# Antibody Fv variants against a Deinococcus MarR family regulator

Target, a DNA-binding MarR family transcriptional regulator from Deinococcus: MTSPPSSPPTQEQVGRFLASMWRFHRRLKQELDPLLTARHGIDARKFLILRAIQAGQQYPTLLSEHLQIPATLLSRYLDQLTKGGLIERRLDAQDSRRTCLSLTPAGQEVVRDTLDTVYSLTGARLTQLDPQILPALLGALELLTHEDPA

Starting Fv, numbered sequentially along each chain: VH: QVHLVQSGSELKKPGASVKVSCKASGYDDDNYAFKWVRQAPGQGLEWMGWIVTSNGTPAYAQGFTGRFVFSLDTSVDTAFLEISSLKTEDTGIYYCATPGSLDSDEVTASYDLLAVWGRGTLVTVSS VL: QSVLTQPPSASGTPGQSVNISCSGSSSNIGSRSVYWYQQLPGTAPKLLIYRNDKRPSGVPDRFSGSKSDTSASLAISGLRSEDEADYYCATPGSNPVDDLFGGGTKLTVL

Computed backbone of the complex, before any changes:
Amino acid sequence: MTSPPSSPPTQEQVGRFLASMWRFHRRLKQELDPLLTARHGIDARKFLILRAIQAGQQYPTLLSEHLQIPATLLSRYLDQLTKGGLIERRLDAQDSRRTCLSLTPAGQEVVRDTLDTVYSLTGARLTQLDPQILPALLGALELLTHEDPA
Amino acid sequence: QVHLVQSGSELKKPGASVKVSCKASGYDDDNYAFKWVRQAPGQGLEWMGWIVTSNGTPAYAQGFTGRFVFSLDTSVDTAFLEISSLKTEDTGIYYCATPGSLDSDEVTASYDLLAVWGRGTLVTVSS
Amino acid sequence: QSVLTQPPSASGTPGQSVNISCSGSSSNIGSRSVYWYQQLPGTAPKLLIYRNDKRPSGVPDRFSGSKSDTSASLAISGLRSEDEADYYCATPGSNPVDDLFGGGTKLTVL
């Protein structure tokens, strides 16, 4: 925000924002976690790894940095996902020192099915908003998550 | 290797209750699901629902949202199916299943559906 | 959710091949993996084919699965008398609470 209306937000307003964000996240997580387990046999961390690989994070070292997961823990998850047939590894054609990660067709199905569920659950909540509020909300969240220039 | 061991046959009268158990062993993960399937005499497989160990939240298929209750005792890795106010049409075999690992060290995701099955518990309801 | 449709019965003679079909829709078979279960008389179902065409360890290679558009097929070659069983196709439903089973096909080996 470059120019608040007349004064900075009150402590009560900041508290309401934080509590609402946590409540929204908690409620979505409460609905999603059982479905991930029952439907796909994975947890949220494994899902995030699959999403990141789908989005182009093909190298374990970059994936560790992107997801903020220690390398030894990530290696364990990647082994489990490989054994489960959701990802595959191959040597990088341009650098044989690296392995390249990709989703199998099964892994793509897991991500697609989970995203459909997340979009349905989240979409139902967003549909409660007046149509003009959603663009303003999205704009606000983009501003709040913008990184300052170095 | 994941194994599911179910309790033995039950013979009950209409109006009674029954509690079927399904004990899991061989899981390396604390988060897994018990899925329940019914098979009436001479009929096909009928999806009943699931319960997950992470928070004990059950989900029921349509038609199983009344007299059927899924529960857990995670201290012994055991799921329970309780059927109250038994009717003669509740007679059938009740299977527990899970999308767990296969015997060949293959790990399957839940989209592999029902990879491991218990042997089933026959519940007979007759007057 | 649409019910997966299987023929109620199929038959063949030892040594022949048989195919068991499973018809669905774009919201199930068309977009999701298909599974096949074998239920021998008096036993629990057993996973036979997963992820459309893959066999668990211990399942002979004479069992194979395939999928095209909104239909799936289980093929059994070199048919044997011990293959006499009920066969079910299955797939995750579009409703994440529900899995879908076909009605089952009783295979008779003559």

All structures and outcomes here are computed predictions, not experimental measurements.

## Contacts around the binding loops

The first candidate combines heavy-chain S110G with light-chain S31A, R51K and G93L. S110 has no steady contact, the S31 and G93 backbones hydrogen-bond to target R112 and R39 respectively, and R51 bonds to the target G84 backbone and rests on A106. The variant is predicted to bind less avidly than the starting design, which remains the baseline. No reliable pose emerges, and no single swap can be blamed.

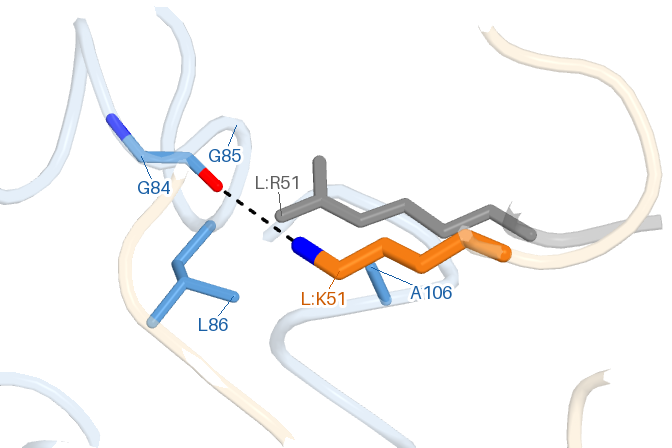
Light-chain R51K near target G84, L86 and A106, with the old side chain gray, the new one orange and target residues blue. The close-ups each come from a single predicted structure, whose polar contacts are dashed; the text counts only contacts that most of the models share.

Light-chain P96E replaces a CDR-L3 proline that lies against target L35 and bonds to R39 through its backbone. Predicted affinity is compromised. The complex is poorly defined, possibly because glutamate supplies neither proline's rigidity nor its nonpolar ring.

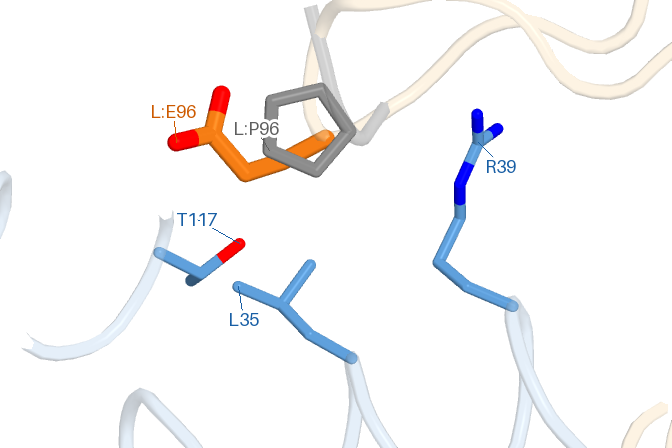
Light-chain P96E with target L35, R39 and T117.

Light-chain S33I changes a CDR-L1 serine whose backbone and side chain both hydrogen-bond to target E109. For modelled binding, the swap is detrimental. Docking becomes uncertain; isoleucine is bulkier and has no hydroxyl to offer the carboxylate.

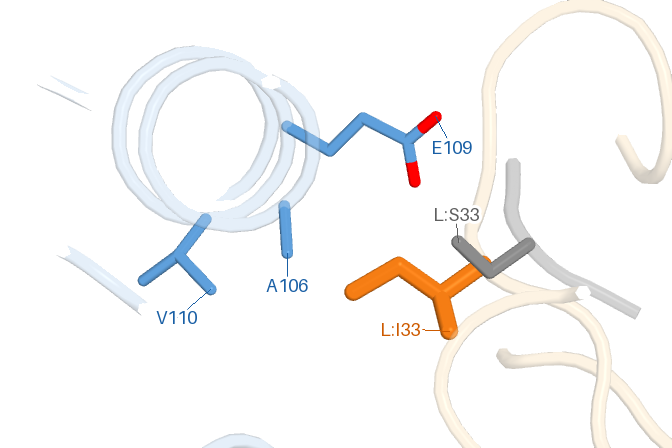
Light-chain S33I with target A106, E109 and V110.

Heavy-chain W50T and S110N come next, with light-chain S33N and P96H. W50 covers target P34, L35 and A38, S110 lacks a steady partner, S33 bonds to E109, and P96 meets L35 and R39. With these swaps, predicted affinity falls. No dependable pose results. Losing the broad tryptophan surface may contribute, but that swap is not isolated.

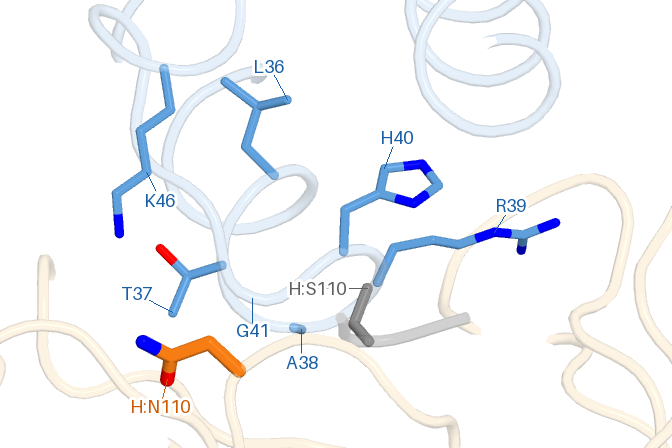
Heavy-chain S110N overlaid on the earlier pose, near target T37, A38, R39 and H40.

## The CDR3 loops

Heavy-chain S110E puts a charge at the CDR-H3 position that has no steady target contact. Computed affinity decreases relative to the baseline. The binding mode is unresolved, and the serine's contacts do not explain why.

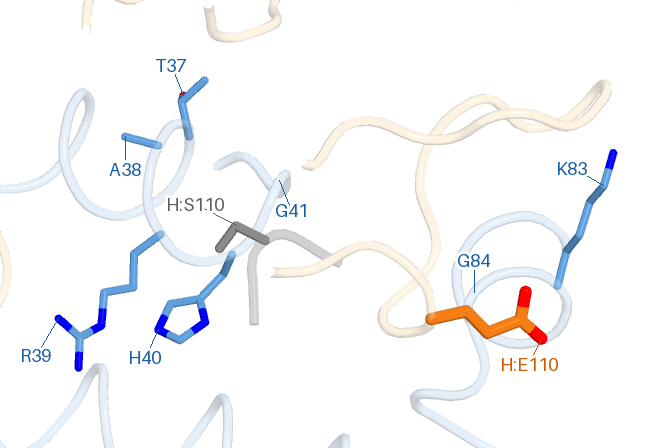
Heavy-chain S110E overlaid on the earlier pose, near target R39, H40, K83 and G84.

Light-chain S94W enlarges a residue that only grazes target R39. This candidate is expected to bind less avidly than the baseline. It yields no trustworthy pose, perhaps because the bulky ring disturbs light-chain G93 and N95, whose backbones bond to R39.

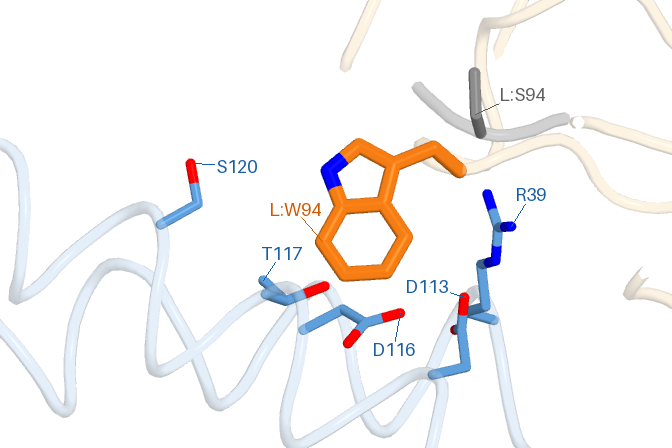
Light-chain S94W overlaid on the earlier pose, near target R39, D113, D116 and T117.

Light-chain P92L replaces a proline that rests against target R39. Predicted affinity is greatly improved, and this candidate becomes the baseline. Leucine keeps the same partner, so the contacts alone do not explain the gain. It may fit the aliphatic stretch of the arginine better, or let the loop relax.

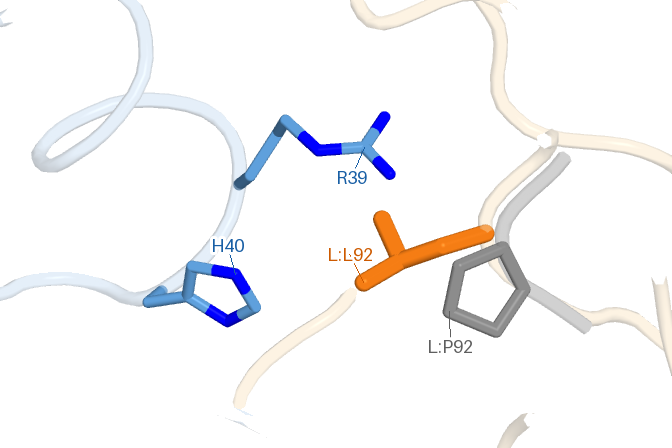
Light-chain P92L with target R39 and H40.

## The light-chain face

Light-chain R32Y removes an arginine that forms a salt bridge with target D113 while lying near the like-charged R39. The swap is predicted to be strongly detrimental to binding. No credible pose remains, suggesting that the salt bridge is worth more than relief from the repulsion.

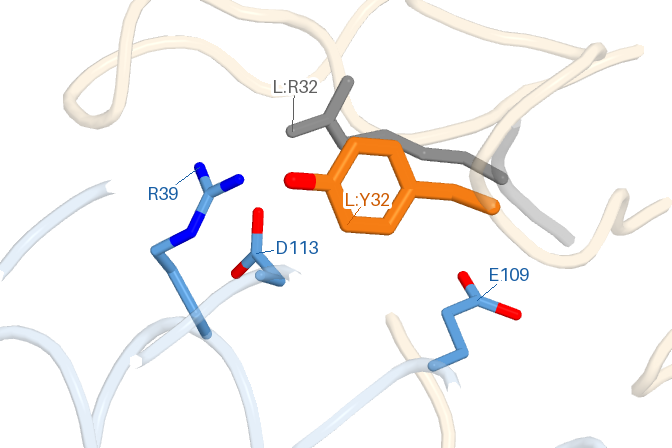
Light-chain R32Y overlaid on the earlier pose, near target R39, E109 and D113.

Light-chain S33N, now alone, alters the serine bonded to target E109. With asparagine here, computed affinity falls sharply. The placement is again unreliable. Since both a polar and a nonpolar replacement fare poorly, the site probably needs serine's small size and hydroxyl geometry.

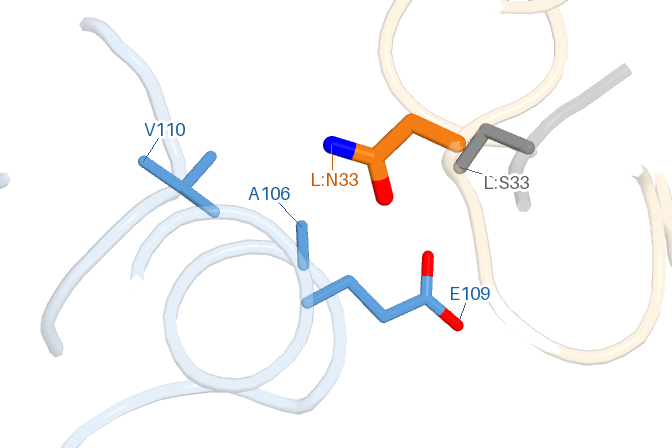
Light-chain S33N with target A106, E109 and V110.

Light-chain P96W revisits the proline that touches target L35 and R39. Modelled affinity drops far below that of the baseline. The complex cannot be placed with confidence, so hydrophobicity alone seems not to replace proline's compact, constrained shape.

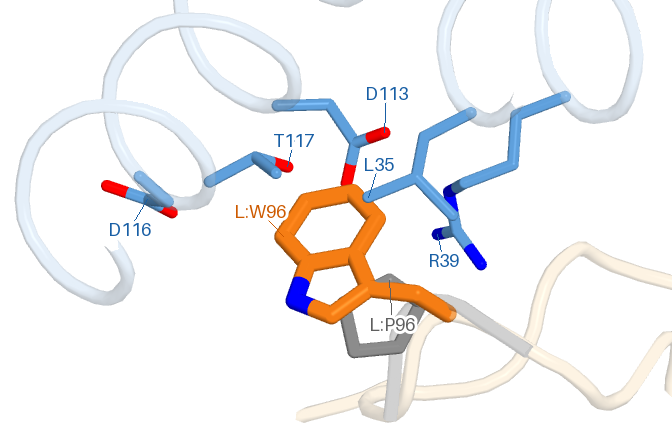
Light-chain P96W with target L35, R39, D113 and T117.

## The junction of the heavy and light chains

Heavy-chain Y32L, K35N and V52I are combined with light-chain P96N. Y32 brushes target T37, K35 bonds to the A38 backbone, V52 lies on P34 and T37, and P96 meets L35 and R39. The candidate is predicted to bind less avidly than the baseline. The Fv adopts a different pose: I52 contacts target W22, N96 bonds to S20 and R23, and L32 and N35 have no steady partners. These new contacts apparently do not make up for the original ones.

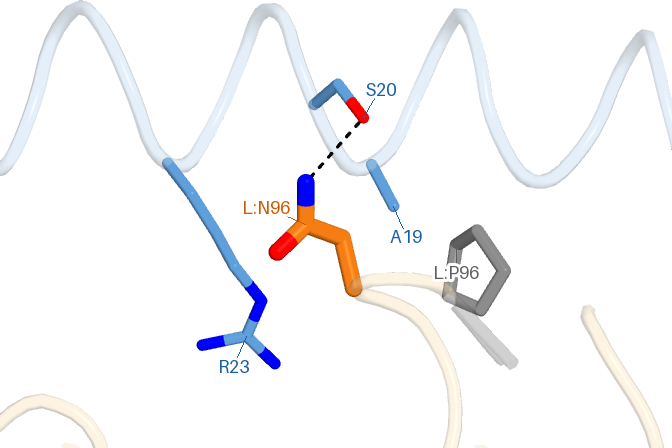
Light-chain P96N near target A19, S20 and R23, with the old binder overlaid on the new pose.

Heavy-chain P99G and D105E accompany light-chain G93R and P96R. P99 lightly touches target T37 and A38, the D105 backbone bonds to K83, and the G93 and P96 backbones bond to R39, with P96 also against L35. Predicted affinity is severely compromised. No firm pose is found. Added positive charge beside R39 and loss of P96 are plausible causes that cannot be separated here.

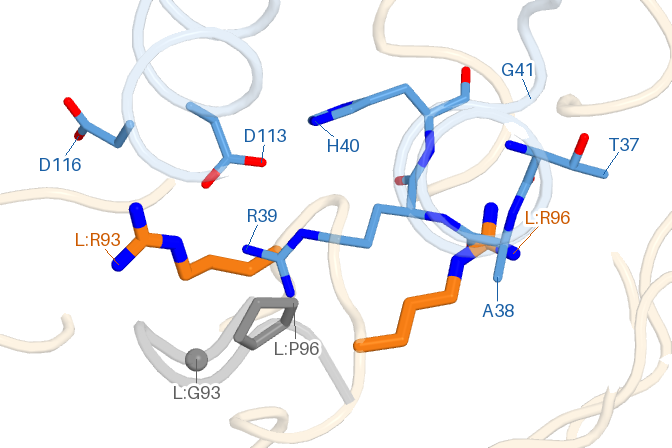
Light-chain P96R and G93R overlaid on the earlier pose, near target R39, H40, D113 and D116.

## CDR-H3 and the neighboring light-chain loops

Heavy-chain P99R, L102F and V107S join light-chain S31R. P99 skims target T37 and A38, while L102 makes backbone bonds to G41 and K46 and nestles against I42, K46 and L86. V107 has no steady contact in this baseline, and the S31 backbone bonds to target R112. The combination is predicted to benefit binding and becomes the baseline.

R99 now bonds to the target R39 backbone and lies against H40 and G41, F102 shifts to Q80, and S107 stays unengaged. R31 keeps the backbone bond and gains a salt bridge to target D116, despite the nearby charge of R112. Heavy-chain K35 also gains packing on target A38, and light-chain P96 on T117. The arginines' new bonds may help, but the credit belongs to the set.

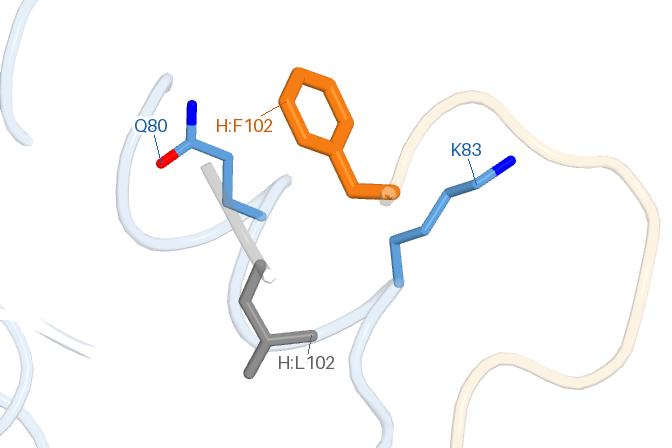
Heavy-chain L102F near target Q80 and K83, with the old binder overlaid on the new pose.

Heavy-chain T108S trims a threonine that leans on target K83 and bonds to its backbone. Predicted affinity holds, and the swap is not carried forward. S108 loses steady contact, but heavy-chain F102 reaches target I42 and heavy-chain D103 bonds to Q80, which may compensate.

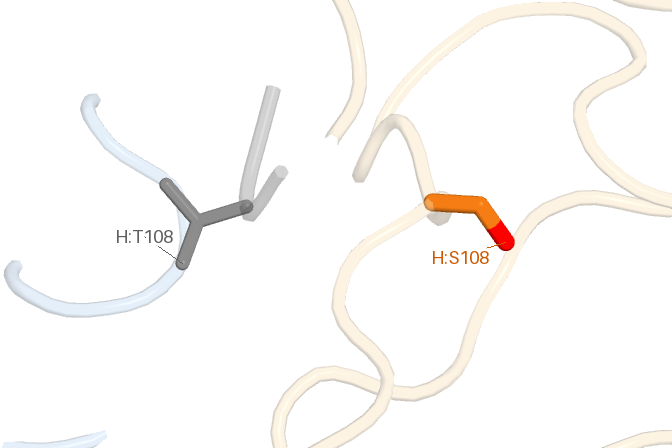
Heavy-chain T108S, with the old binder overlaid on the new pose and no target residue close enough to draw.

Light-chain L92E places an acid where leucine rests on target R39. Computed affinity decreases against the baseline. Glutamate keeps the packing and forms a salt bridge with R39, but also approaches target E109 and D113. Repulsion from these acids probably outweighs the new pairing.

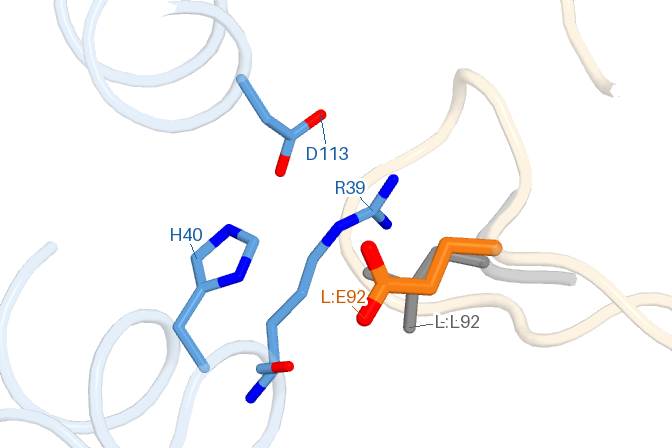
Light-chain L92E with target R39, H40 and D113.

Heavy-chain D103N neutralizes an aspartate that only just reaches target K83. The variant is expected to bind more avidly than the baseline, and replaces it. N103 hydrogen-bonds to target Q80. Elsewhere in the heavy chain, F102 gains contact with target G41, E106 packs and forms a salt bridge with K83, and Y111 leaves G84. The neutral amide may help this acidic loop settle against the target.

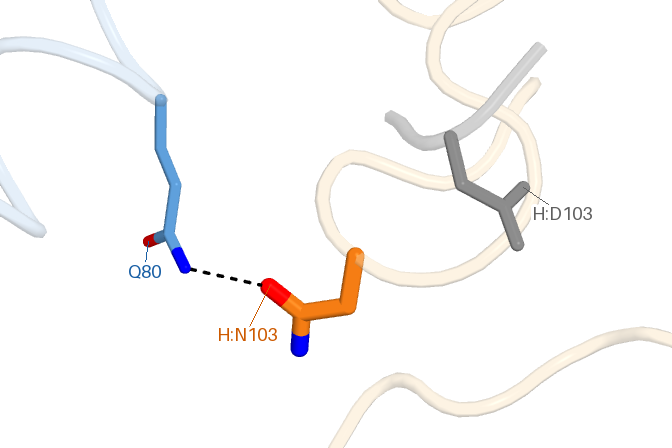
Heavy-chain D103N near target Q80, with the old binder overlaid on the new pose.

Heavy-chain V52N and N103P are paired with light-chain R32L and R51Y. V52 touches target P34 and T37, N103 bonds to Q80, R32 pairs with D113 near R39, and R51 engages G84 and A106. Predicted affinity is heavily compromised, so the baseline stands. No convincing pose survives. Losing the D113 salt bridge would fit the R32Y result, though any of these swaps could contribute.

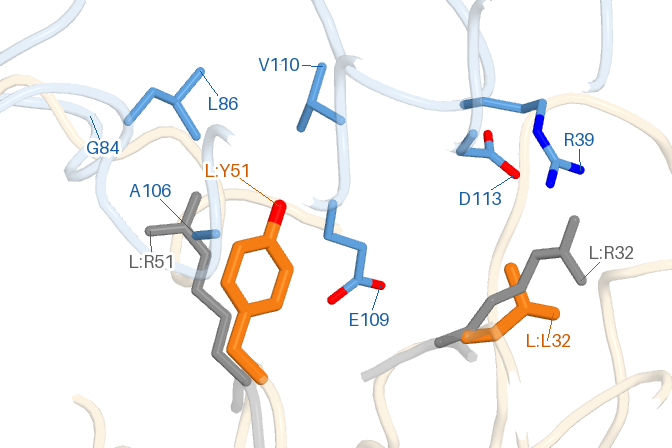
Light-chain R51Y and R32L overlaid on the earlier pose, near target R39, G84, A106, E109 and D113.

## The resulting interface

The best design carries heavy-chain P99R, L102F, D103N and V107S with light-chain S31R and P92L. Its interface is confidently modelled, and it is predicted to bind far better than the starting Fv.

Its sequence: VH: QVHLVQSGSELKKPGASVKVSCKASGYDDDNYAFKWVRQAPGQGLEWMGWIVTSNGTPAYAQGFTGRFVFSLDTSVDTAFLEISSLKTEDTGIYYCATRGSFNSDESTASYDLLAVWGRGTLVTVSS VL: QSVLTQPPSASGTPGQSVNISCSGSSSNIGRRSVYWYQQLPGTAPKLLIYRNDKRPSGVPDRFSGSKSDTSASLAISGLRSEDEADYYCATLGSNPVDDLFGGGTKLTVL

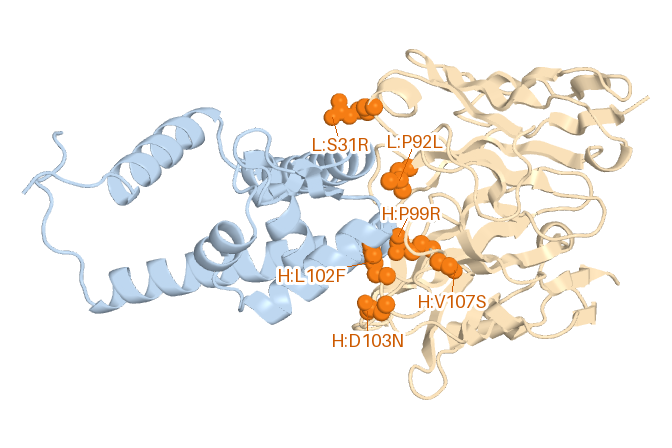
The final complex, with the target pale blue, the binder pale orange and side chains that differ from the start as orange spheres.

Around target R39, the predictions favor a nonpolar leucine at light-chain 92 and an intact CDR-L3, with G93, N95 and P96 supplying backbone hydrogen bonds. Along the acidic helix face, they favor a small hydroxyl at light-chain 33 for target E109 and arginine at 32 for D113. Arginine at light-chain 31 reaches D116, although its benefit is not isolated.

In the heavy chain, W50 and V52 provide nonpolar cover over the target's P34 to A38 stretch, and K35 bonds to the A38 backbone. CDR-H3 fares best with a neutral amide at 103 for target Q80, alongside F102 against G41, I42 and G84, and E106 paired with K83. Light-chain R51 also holds G84 and A106.

The predictions argue against replacing light-chain R32, S33 or P96, placing tryptophan at light-chain 94, or introducing glutamate at heavy-chain 110. They also disfavor glutamate at light-chain 92, where pairing with target R39 brings it close to the target's own acids.